# Point mutations in a nanobody against ferredoxin-thioredoxin reductase

The target was the catalytic chain of a eukaryotic ferredoxin-thioredoxin reductase. The binding site combined a helical face, partly hydrophobic and partly charged, with neighbouring loops.

Target sequence: MDLKNTKKVAQKNKLEKGTRIKEMHNFAELYAKKTNTFFCLDPSITSVIISGLADYKERYELPLCPCRNFRSERVEIELNFWICPCVAMRERKECHCKLFVRPEDPDASQTQKIPLSTVYHNLIYNLYT

Starting nanobody (VHH) sequence: EVQLLESGGGEVQPGGSLRLSCAASGYSLRLNNMSWYRQAPGKQREWVSVIKFTGGTYYAESVKGRFTISRDNAKNTLYLQMSSLRAEDTAVYYCAKYRGLLYKDDAEDVDYWGQGTLVTVKP

The two are predicted to dock like this:
């Protein structure tokens, strides 16, 4: 059971990533609106970060910041410093991934929305072309 | 199709320098995490260095201060500048692309490997 389940879990996690992308996409749009922040001018960055949050949520059940290098994700989960939205974003609206961008930042777009189809399109162009 | 092609390996005296290149095709390096790994004869493949999509770089302790990972997004090419080479650096060096933004210093999240380039540091 556990030997087969290890490979089945890997295959199942691959299928579940689409669900996690939808969850992180919804979170990102709601949080940008809540905080009056905007997505990056380059929607490839927005798409990659949403996907990276989904990767971490799929593996660790929490959306750790994809821009950070963690020596131990278990320790970081307990500290809750870099679980998105991270402390810097919650307290100062500082998102170093540029997922959420202050309106005065020259990298800010005018939108708090990104169609899910655009997210998938950008991921394909960056990962398979 | 994703392909990774390493080059720049060769023989070098102790204390010497080499620059390895990894030409990537079939995807853009720009928004991906990339690593170098190496495998010495009779040993397991070991992680050497990573460059994250943000540009952040990290190194195994055994190569810190001697090796520099970098990339050129316009040429879609990953580099490893190696200096102060030692006999224990002798290995086949592989570049690696991760399947997503997850990264570990073991090979679990690697999606594609190059074929490798041999670096030999003479005794």
């Amino acid at each position: 059971m556990d030997l087969k389940n290890t490979k089945k879990v890997a295959q199942k996690n691959k299928l579940e990533k689409g669900t996690r992308i939808k969850e992180m996409h919804n979170f990102a749009e709601l949080y940008a609106k809540k905080t009056n922040t905007f997505f990056c001018l380059d929607p490839s960055i927005t798409s990659v970060i949403i996907s990276g949050l989904a990767d971490y949520k799929e593996r660790y059940e929490l959306p750790l910041c994809p821009c950070r290098n963690f020596r131990s994700e278990r320790v970081e989960i307990e500290l809750n410093f870099w679980i998105c939205p991270c402390v810097a974003m919650r307290e100062r609206k500082e998102c170093h991934c540029k997922l959420f961008v202050r309106p005065e930042d020259p990298d800010a777009s005018q939108t708090q929305k990104i169609p899910l189809s655009t997210v998938y399109h950008n991921l394909i162009y960056n990962l398979y072309t | 199709e994703v392909q990774l092609l390493e080059s720049g390996g060769g023989e070098v005296q102790p204390g010497g320098s080499l620059r390895l290149s990894c030409a990537a095709s079939g995807y853009s390096l720009r928004l991906n995490n990339m690593s170098w790994y190496r495998q010495a004869p009779g040993k397991q493949r070991e992680w050497v260095s990573v460059i994250k999509f943000t540009g952040g770089t990290y190194y195994a302790e055994s190569v810190k201060g001697r090796f520099t990972i970098s990339r050129d997004n316009a040429k879609n090419t990953l580099y490893l500048q190696m200096s102060s080479l030692r006999a224990e650096d002798t290995a086949v060096y592989y570049c690696a692309k991760y399947r997503g933004l997850l990264y570990k210093d073991d090979a679990e999240d690697v999606d594609y490997w190059g074929q490798g380039t041999l670096v030999t540091v003479k005794p």

All structures and binding effects described here came from computational prediction, not from experiment. Residues are numbered sequentially along each chain rather than by an antibody scheme. Each variant carried one nanobody mutation and was compared with the running best, initially the starting design.

## 1. F53->M

F53->M, in CDR2, was predicted to impair binding. The phenylalanine had rested against target I49, P66 and C67, whereas methionine lay along the target helix at I45, V48 and I49. Nanobody K52 picked up contact with target C67, but nanobody L101 lost its backbone hydrogen bond to target D55. The flexible chain may have bridged helix and loop less well than the ring.

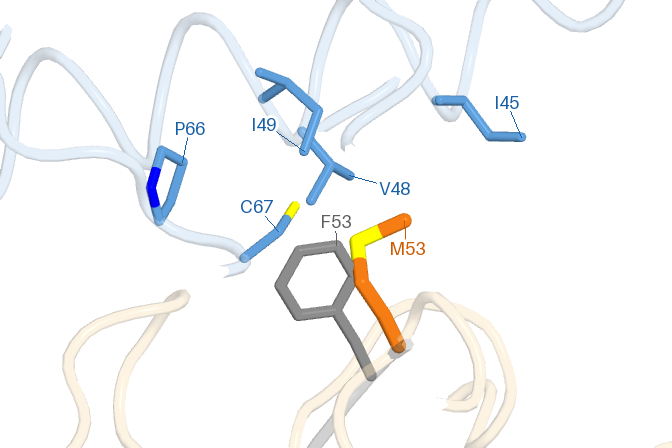
F53->M, with the old side chain in gray, the new one in orange and target I45, V48, I49, P66 and C67 in blue. The close-ups each come from a single predicted structure, whose polar contacts are dashed; the text goes by what most predictions agree on, which may be fewer bonds.

## 2. L102->Y

The CDR3 mutation L102->Y was predicted to diminish binding sharply. Leucine had fitted against target D55, Y56 and R59, and the tyrosine variant could not be placed with confidence. A longer, rigid side chain may not fit that stretch of helix.

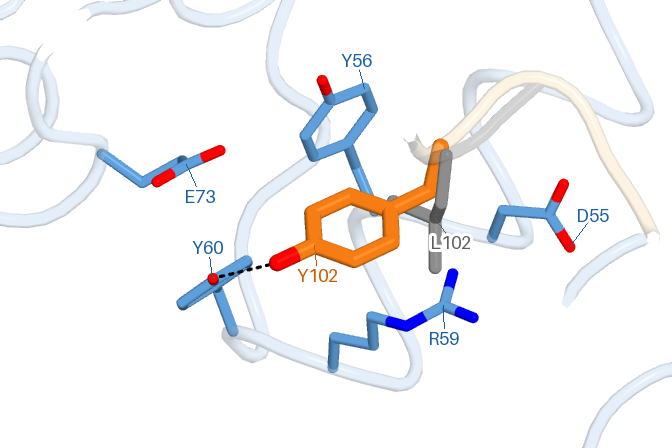
L102->Y with target D55, Y56, R59, Y60 and E73.

## 3. Y58->D

Y58->D, in CDR2, was predicted to be neutral and was not kept. Tyrosine had leaned on target N69, which the shorter aspartate only grazed. The aromatic contact therefore appeared dispensable.

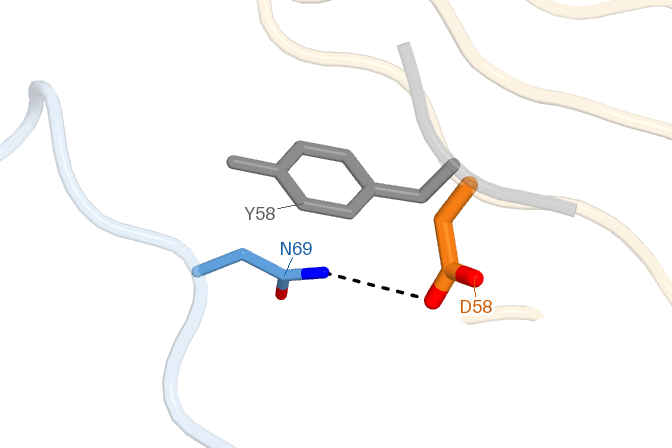
Y58->D beside target N69.

## 4. L101->I

The variant carrying L101->I in CDR3 underperformed in silico. Leucine had covered target V48, G52 and P66, with a backbone hydrogen bond to target D55. Isoleucine kept that packing and added target I49, but the hydrogen bond disappeared. Branching next to the backbone may have altered how the loop sat on the helix.

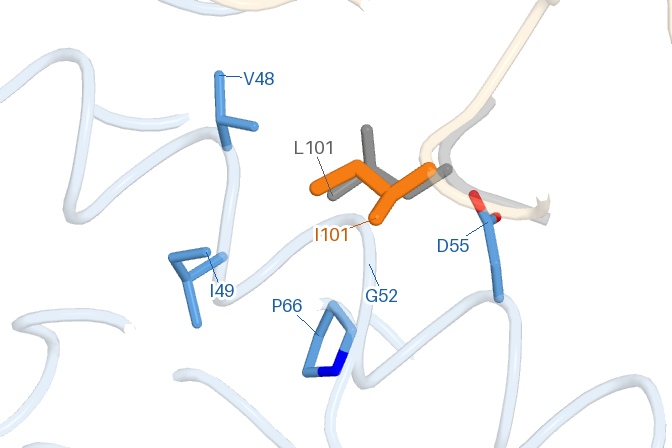
L101->I with target V48, I49, G52, D55 and P66.

## 5. L101->H

At the same position, L101->H was expected to hurt. Leucine's contacts with target V48, G52 and P66 gave way to an uncertain binding mode. This nonpolar patch probably offered little to a polar imidazole ring.

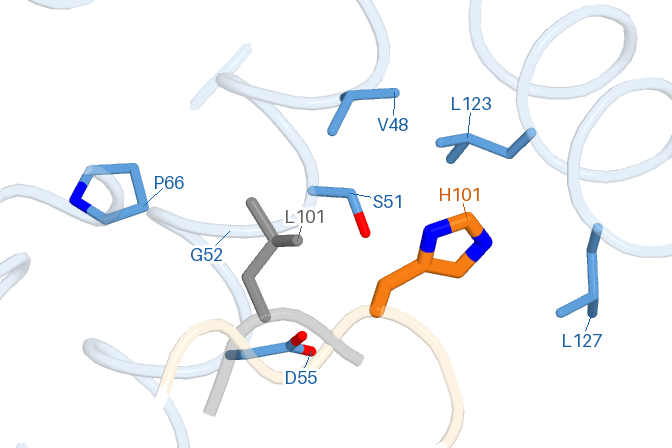
L101->H amid target residues including V48, G52, D55 and P66.

## 6. Y58->S

Y58->S, in CDR2, was predicted to be deleterious. Serine retained only a trace of tyrosine's contact with target N69. Aspartate had given up the same packing without penalty, so the contacts did not explain the difference.

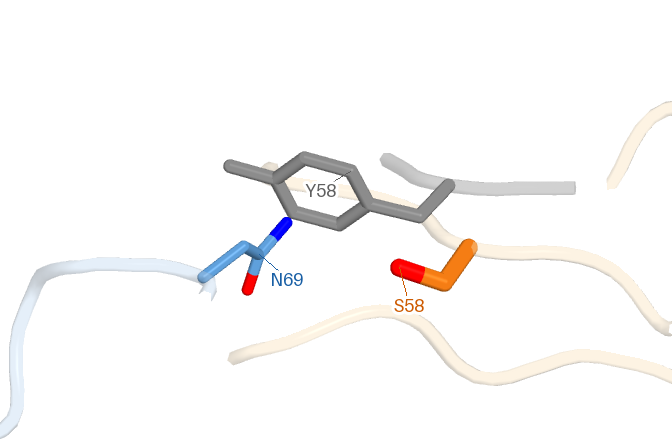
Y58->S beside target N69.

## 7. F53->Y

The CDR2 variant F53->Y underperformed in silico by a wide margin. No reliable arrangement of the complex emerged. Phenylalanine had faced nonpolar target I49, P66 and C67, where an added hydroxyl may have been crowded or buried without a partner.

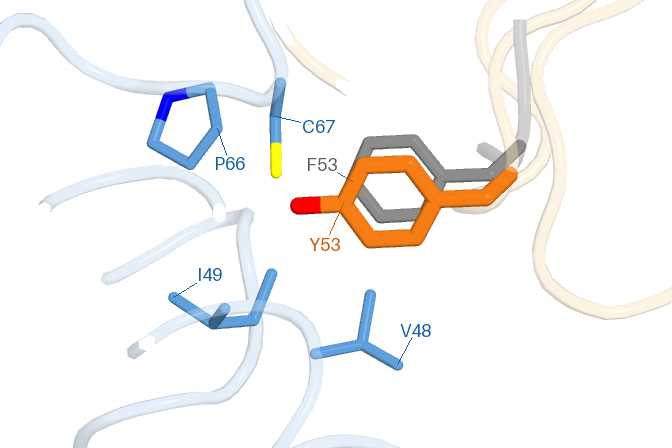
F53->Y with target V48, I49, P66 and C67.

## 8. L101->W

L101->W, in CDR3, was predicted to impair binding severely, and the nanobody's placement became uncertain. Target G52, lacking a side chain, plausibly left a shallow hollow beside V48 and P66 that accommodated leucine but not a bulky indole.

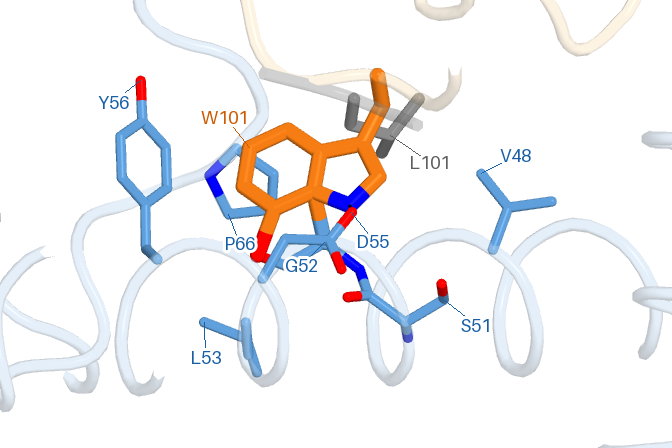
L101->W amid target residues including V48, G52, D55, Y56 and P66.

## 9. G100->E

The neighbouring CDR3 mutation G100->E was expected to hurt greatly. Glycine had only brushed target D55, and the glutamate variant gave no dependable model of the interface. Repulsion from D55 was one possible cause, and the loss of a loop conformation accessible to glycine was another.

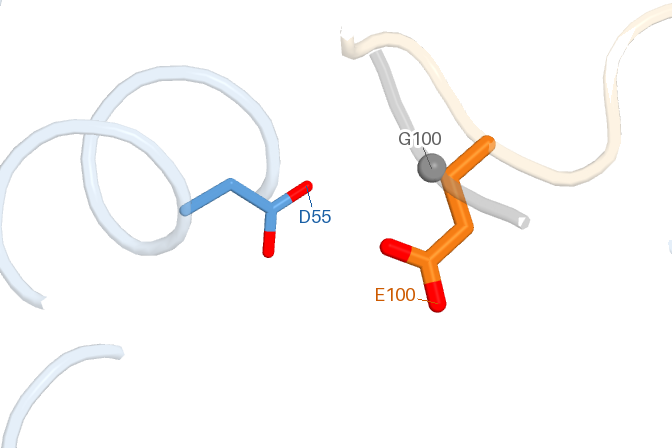
G100->E beside target D55.

## 10. F53->L

F53->L, in CDR2, was predicted to be strongly deleterious. The ring that had met target I49, P66 and C67 was gone, and the variant had no well-defined position on the target. Leucine is also nonpolar, so hydrophobicity alone seemed insufficient here.

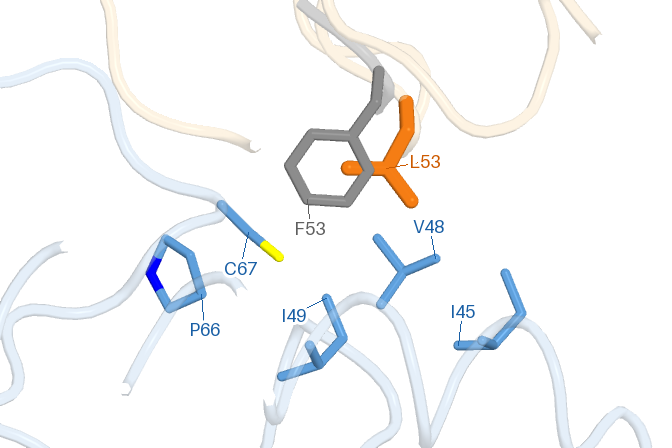
F53->L with target I45, V48, I49, P66 and C67.

## 11. K104->L

In CDR3, K104->L was predicted to diminish binding substantially. Lysine had formed a salt bridge with target E73, which leucine could not make, and the resulting complex was poorly defined. A hydrophobic group was probably a bad match for this charged part of the site.

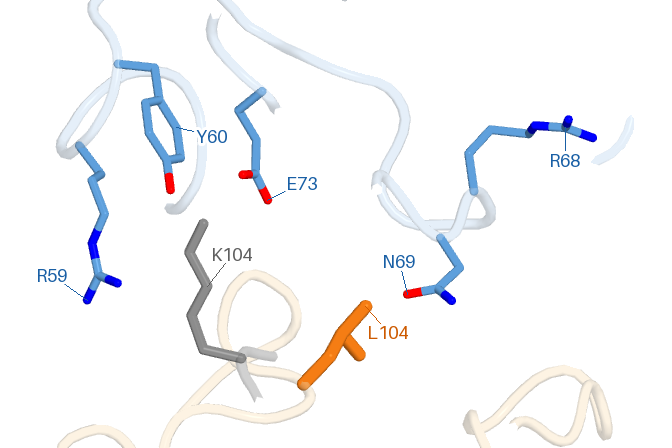
K104->L, overlaid on the earlier design's pose, with target R59, Y60, R68, N69 and E73.

## 12. K104->A

The K104->A variant underperformed in silico, though less severely than the leucine variant. It too removed the salt bridge to target E73 and left the binding mode in doubt. Together, the two results suggested that the positive charge mattered.

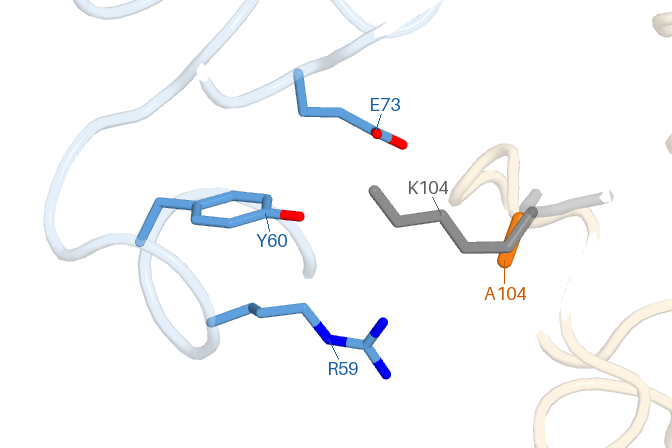
K104->A with target R59, Y60 and E73.

## 13. G56->D

G56->D, in CDR2, was predicted to improve binding, and this variant replaced the starting design as the running best. Glycine had made no lasting contact with the target, whereas aspartate formed a hydrogen bond to target H96. A short carboxylate is a good acceptor for a histidine NH, and it probably gave CDR2 an extra anchor on that loop.

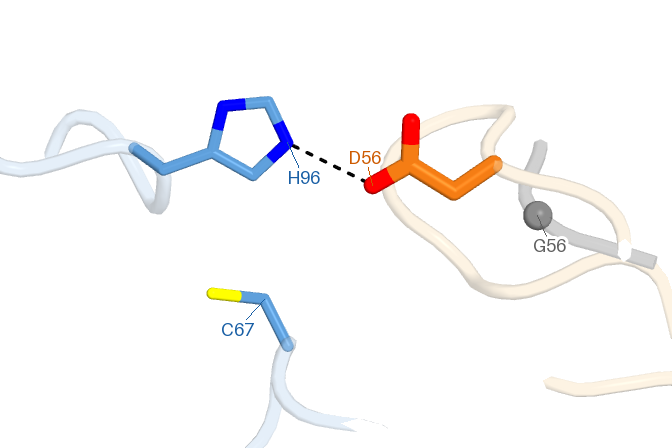
G56->D with target C67 and H96.

## 14. T54->M

Added to G56->D, the CDR2 mutation T54->M was predicted to boost binding and was carried forward. In the running best, threonine had only skimmed target C67 and H96. Methionine touched both just as lightly and also reached target C97. Its longer, pliable chain may have followed the loop surface better, although such faint contacts explained the gain only in part.

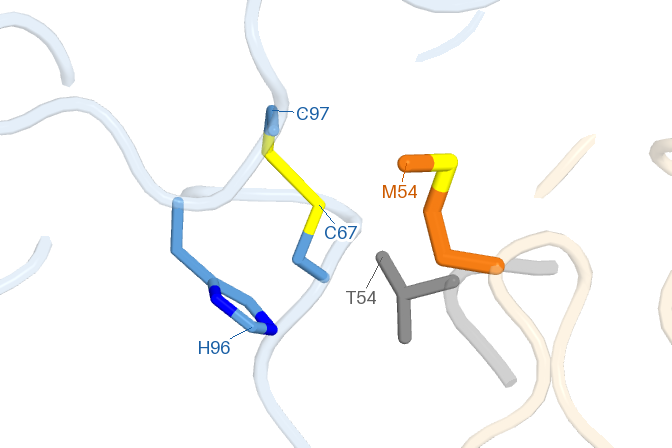
T54->M with target C67, H96 and C97.

## 15. R30->S

R30->S, in CDR1, was predicted to impair binding and was not retained. Arginine had formed a salt bridge with target D42, while serine made no persistent contact. Nanobody L31 also lost its packing against target I45, suggesting that the charge pair helped hold CDR1 against the helix.

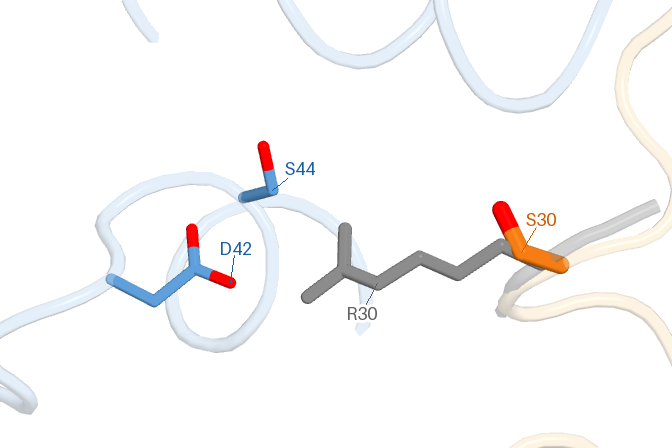
R30->S with target D42 and S44.

## 16. F53->I

The CDR2 variant F53->I outperformed the running best in silico and took its place. Phenylalanine's contacts with target I49, P66 and C67 were exchanged for isoleucine packing against target V48. Nanobody M54 now settled onto target C67, H96 and C97, although nanobody L101 lost its backbone hydrogen bond to target D55.

The compact isoleucine may have let its neighbour approach the target loops. Methionine, tyrosine and leucine had been tried at position 53 before M54 and D56 were present, so the advantage could reflect isoleucine's shape, its new surroundings or both.

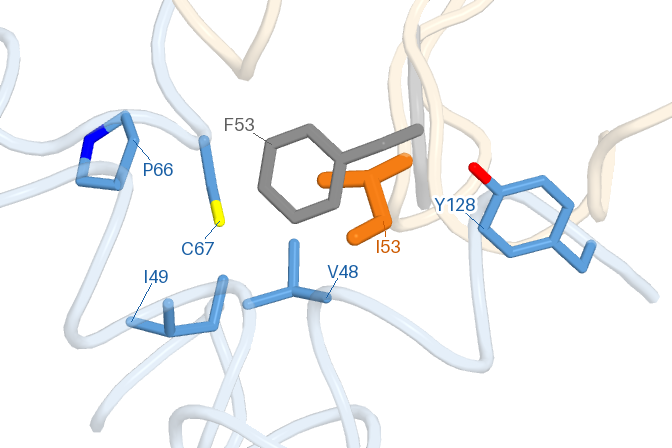
F53->I with target V48, I49, P66, C67 and Y128.

## 17. Y58->A

Y58->A, in CDR2, was expected neither to help nor to hurt, and tyrosine was kept. Alanine scarcely reached target N69, against which the ring had rested. Meanwhile, nanobody K52 gained contact with target N69, nanobody I53 met target I49, and nanobody D56 formed a salt bridge with target R68. These adjustments may have offset the loss.

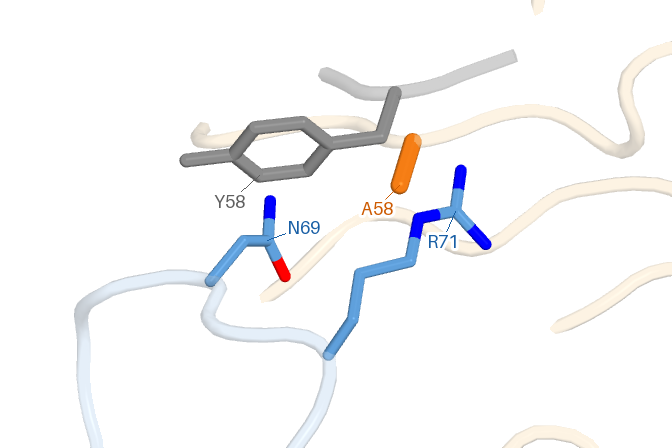
Y58->A with target N69 and R71.

## The final design and what the target favors

The best design combined G56->D + T54->M + F53->I, all in CDR2. It far outperformed the starting design in silico, and its interface was predicted with confidence.

Final nanobody sequence: EVQLLESGGGEVQPGGSLRLSCAASGYSLRLNNMSWYRQAPGKQREWVSVIKIMGDTYYAESVKGRFTISRDNAKNTLYLQMSSLRAEDTAVYYCAKYRGLLYKDDAEDVDYWGQGTLVTVKP

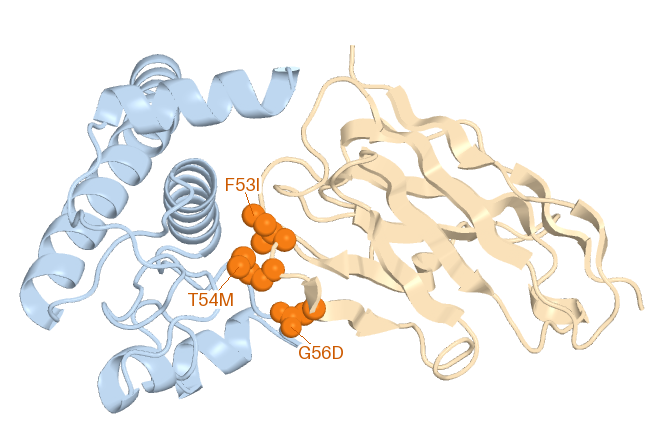
The final complex, with the target in pale blue, the nanobody in pale orange and side chains that differ from the start as orange spheres.

In CDR3, the predictions favored leucines against the target helix: L101 over target V48, I49, G52 and nearby P66, and L102 against target D55, Y56 and R59. They also favored positive residues on either flank, with nanobody R30 paired to target D42 and nanobody K104 to target E73. Nanobody D109 paired with target R59 but was never varied.

In CDR2, the preferred combination was a compact, branched I53 on target V48, a long nonpolar M54 across target C67, H96, C97 and K98, and a hydrogen-bond acceptor, D56, at target H96. Nanobody position 58 was more permissive, tolerating aspartate or alanine, though not serine.

The predictions argued against rings at nanobody positions 101 and 102, isoleucine at 101, glutamate in place of G100, and removal of the charge at 30 or 104. Methionine, leucine and tyrosine at 53 were also disfavored, at least within the starting CDR2.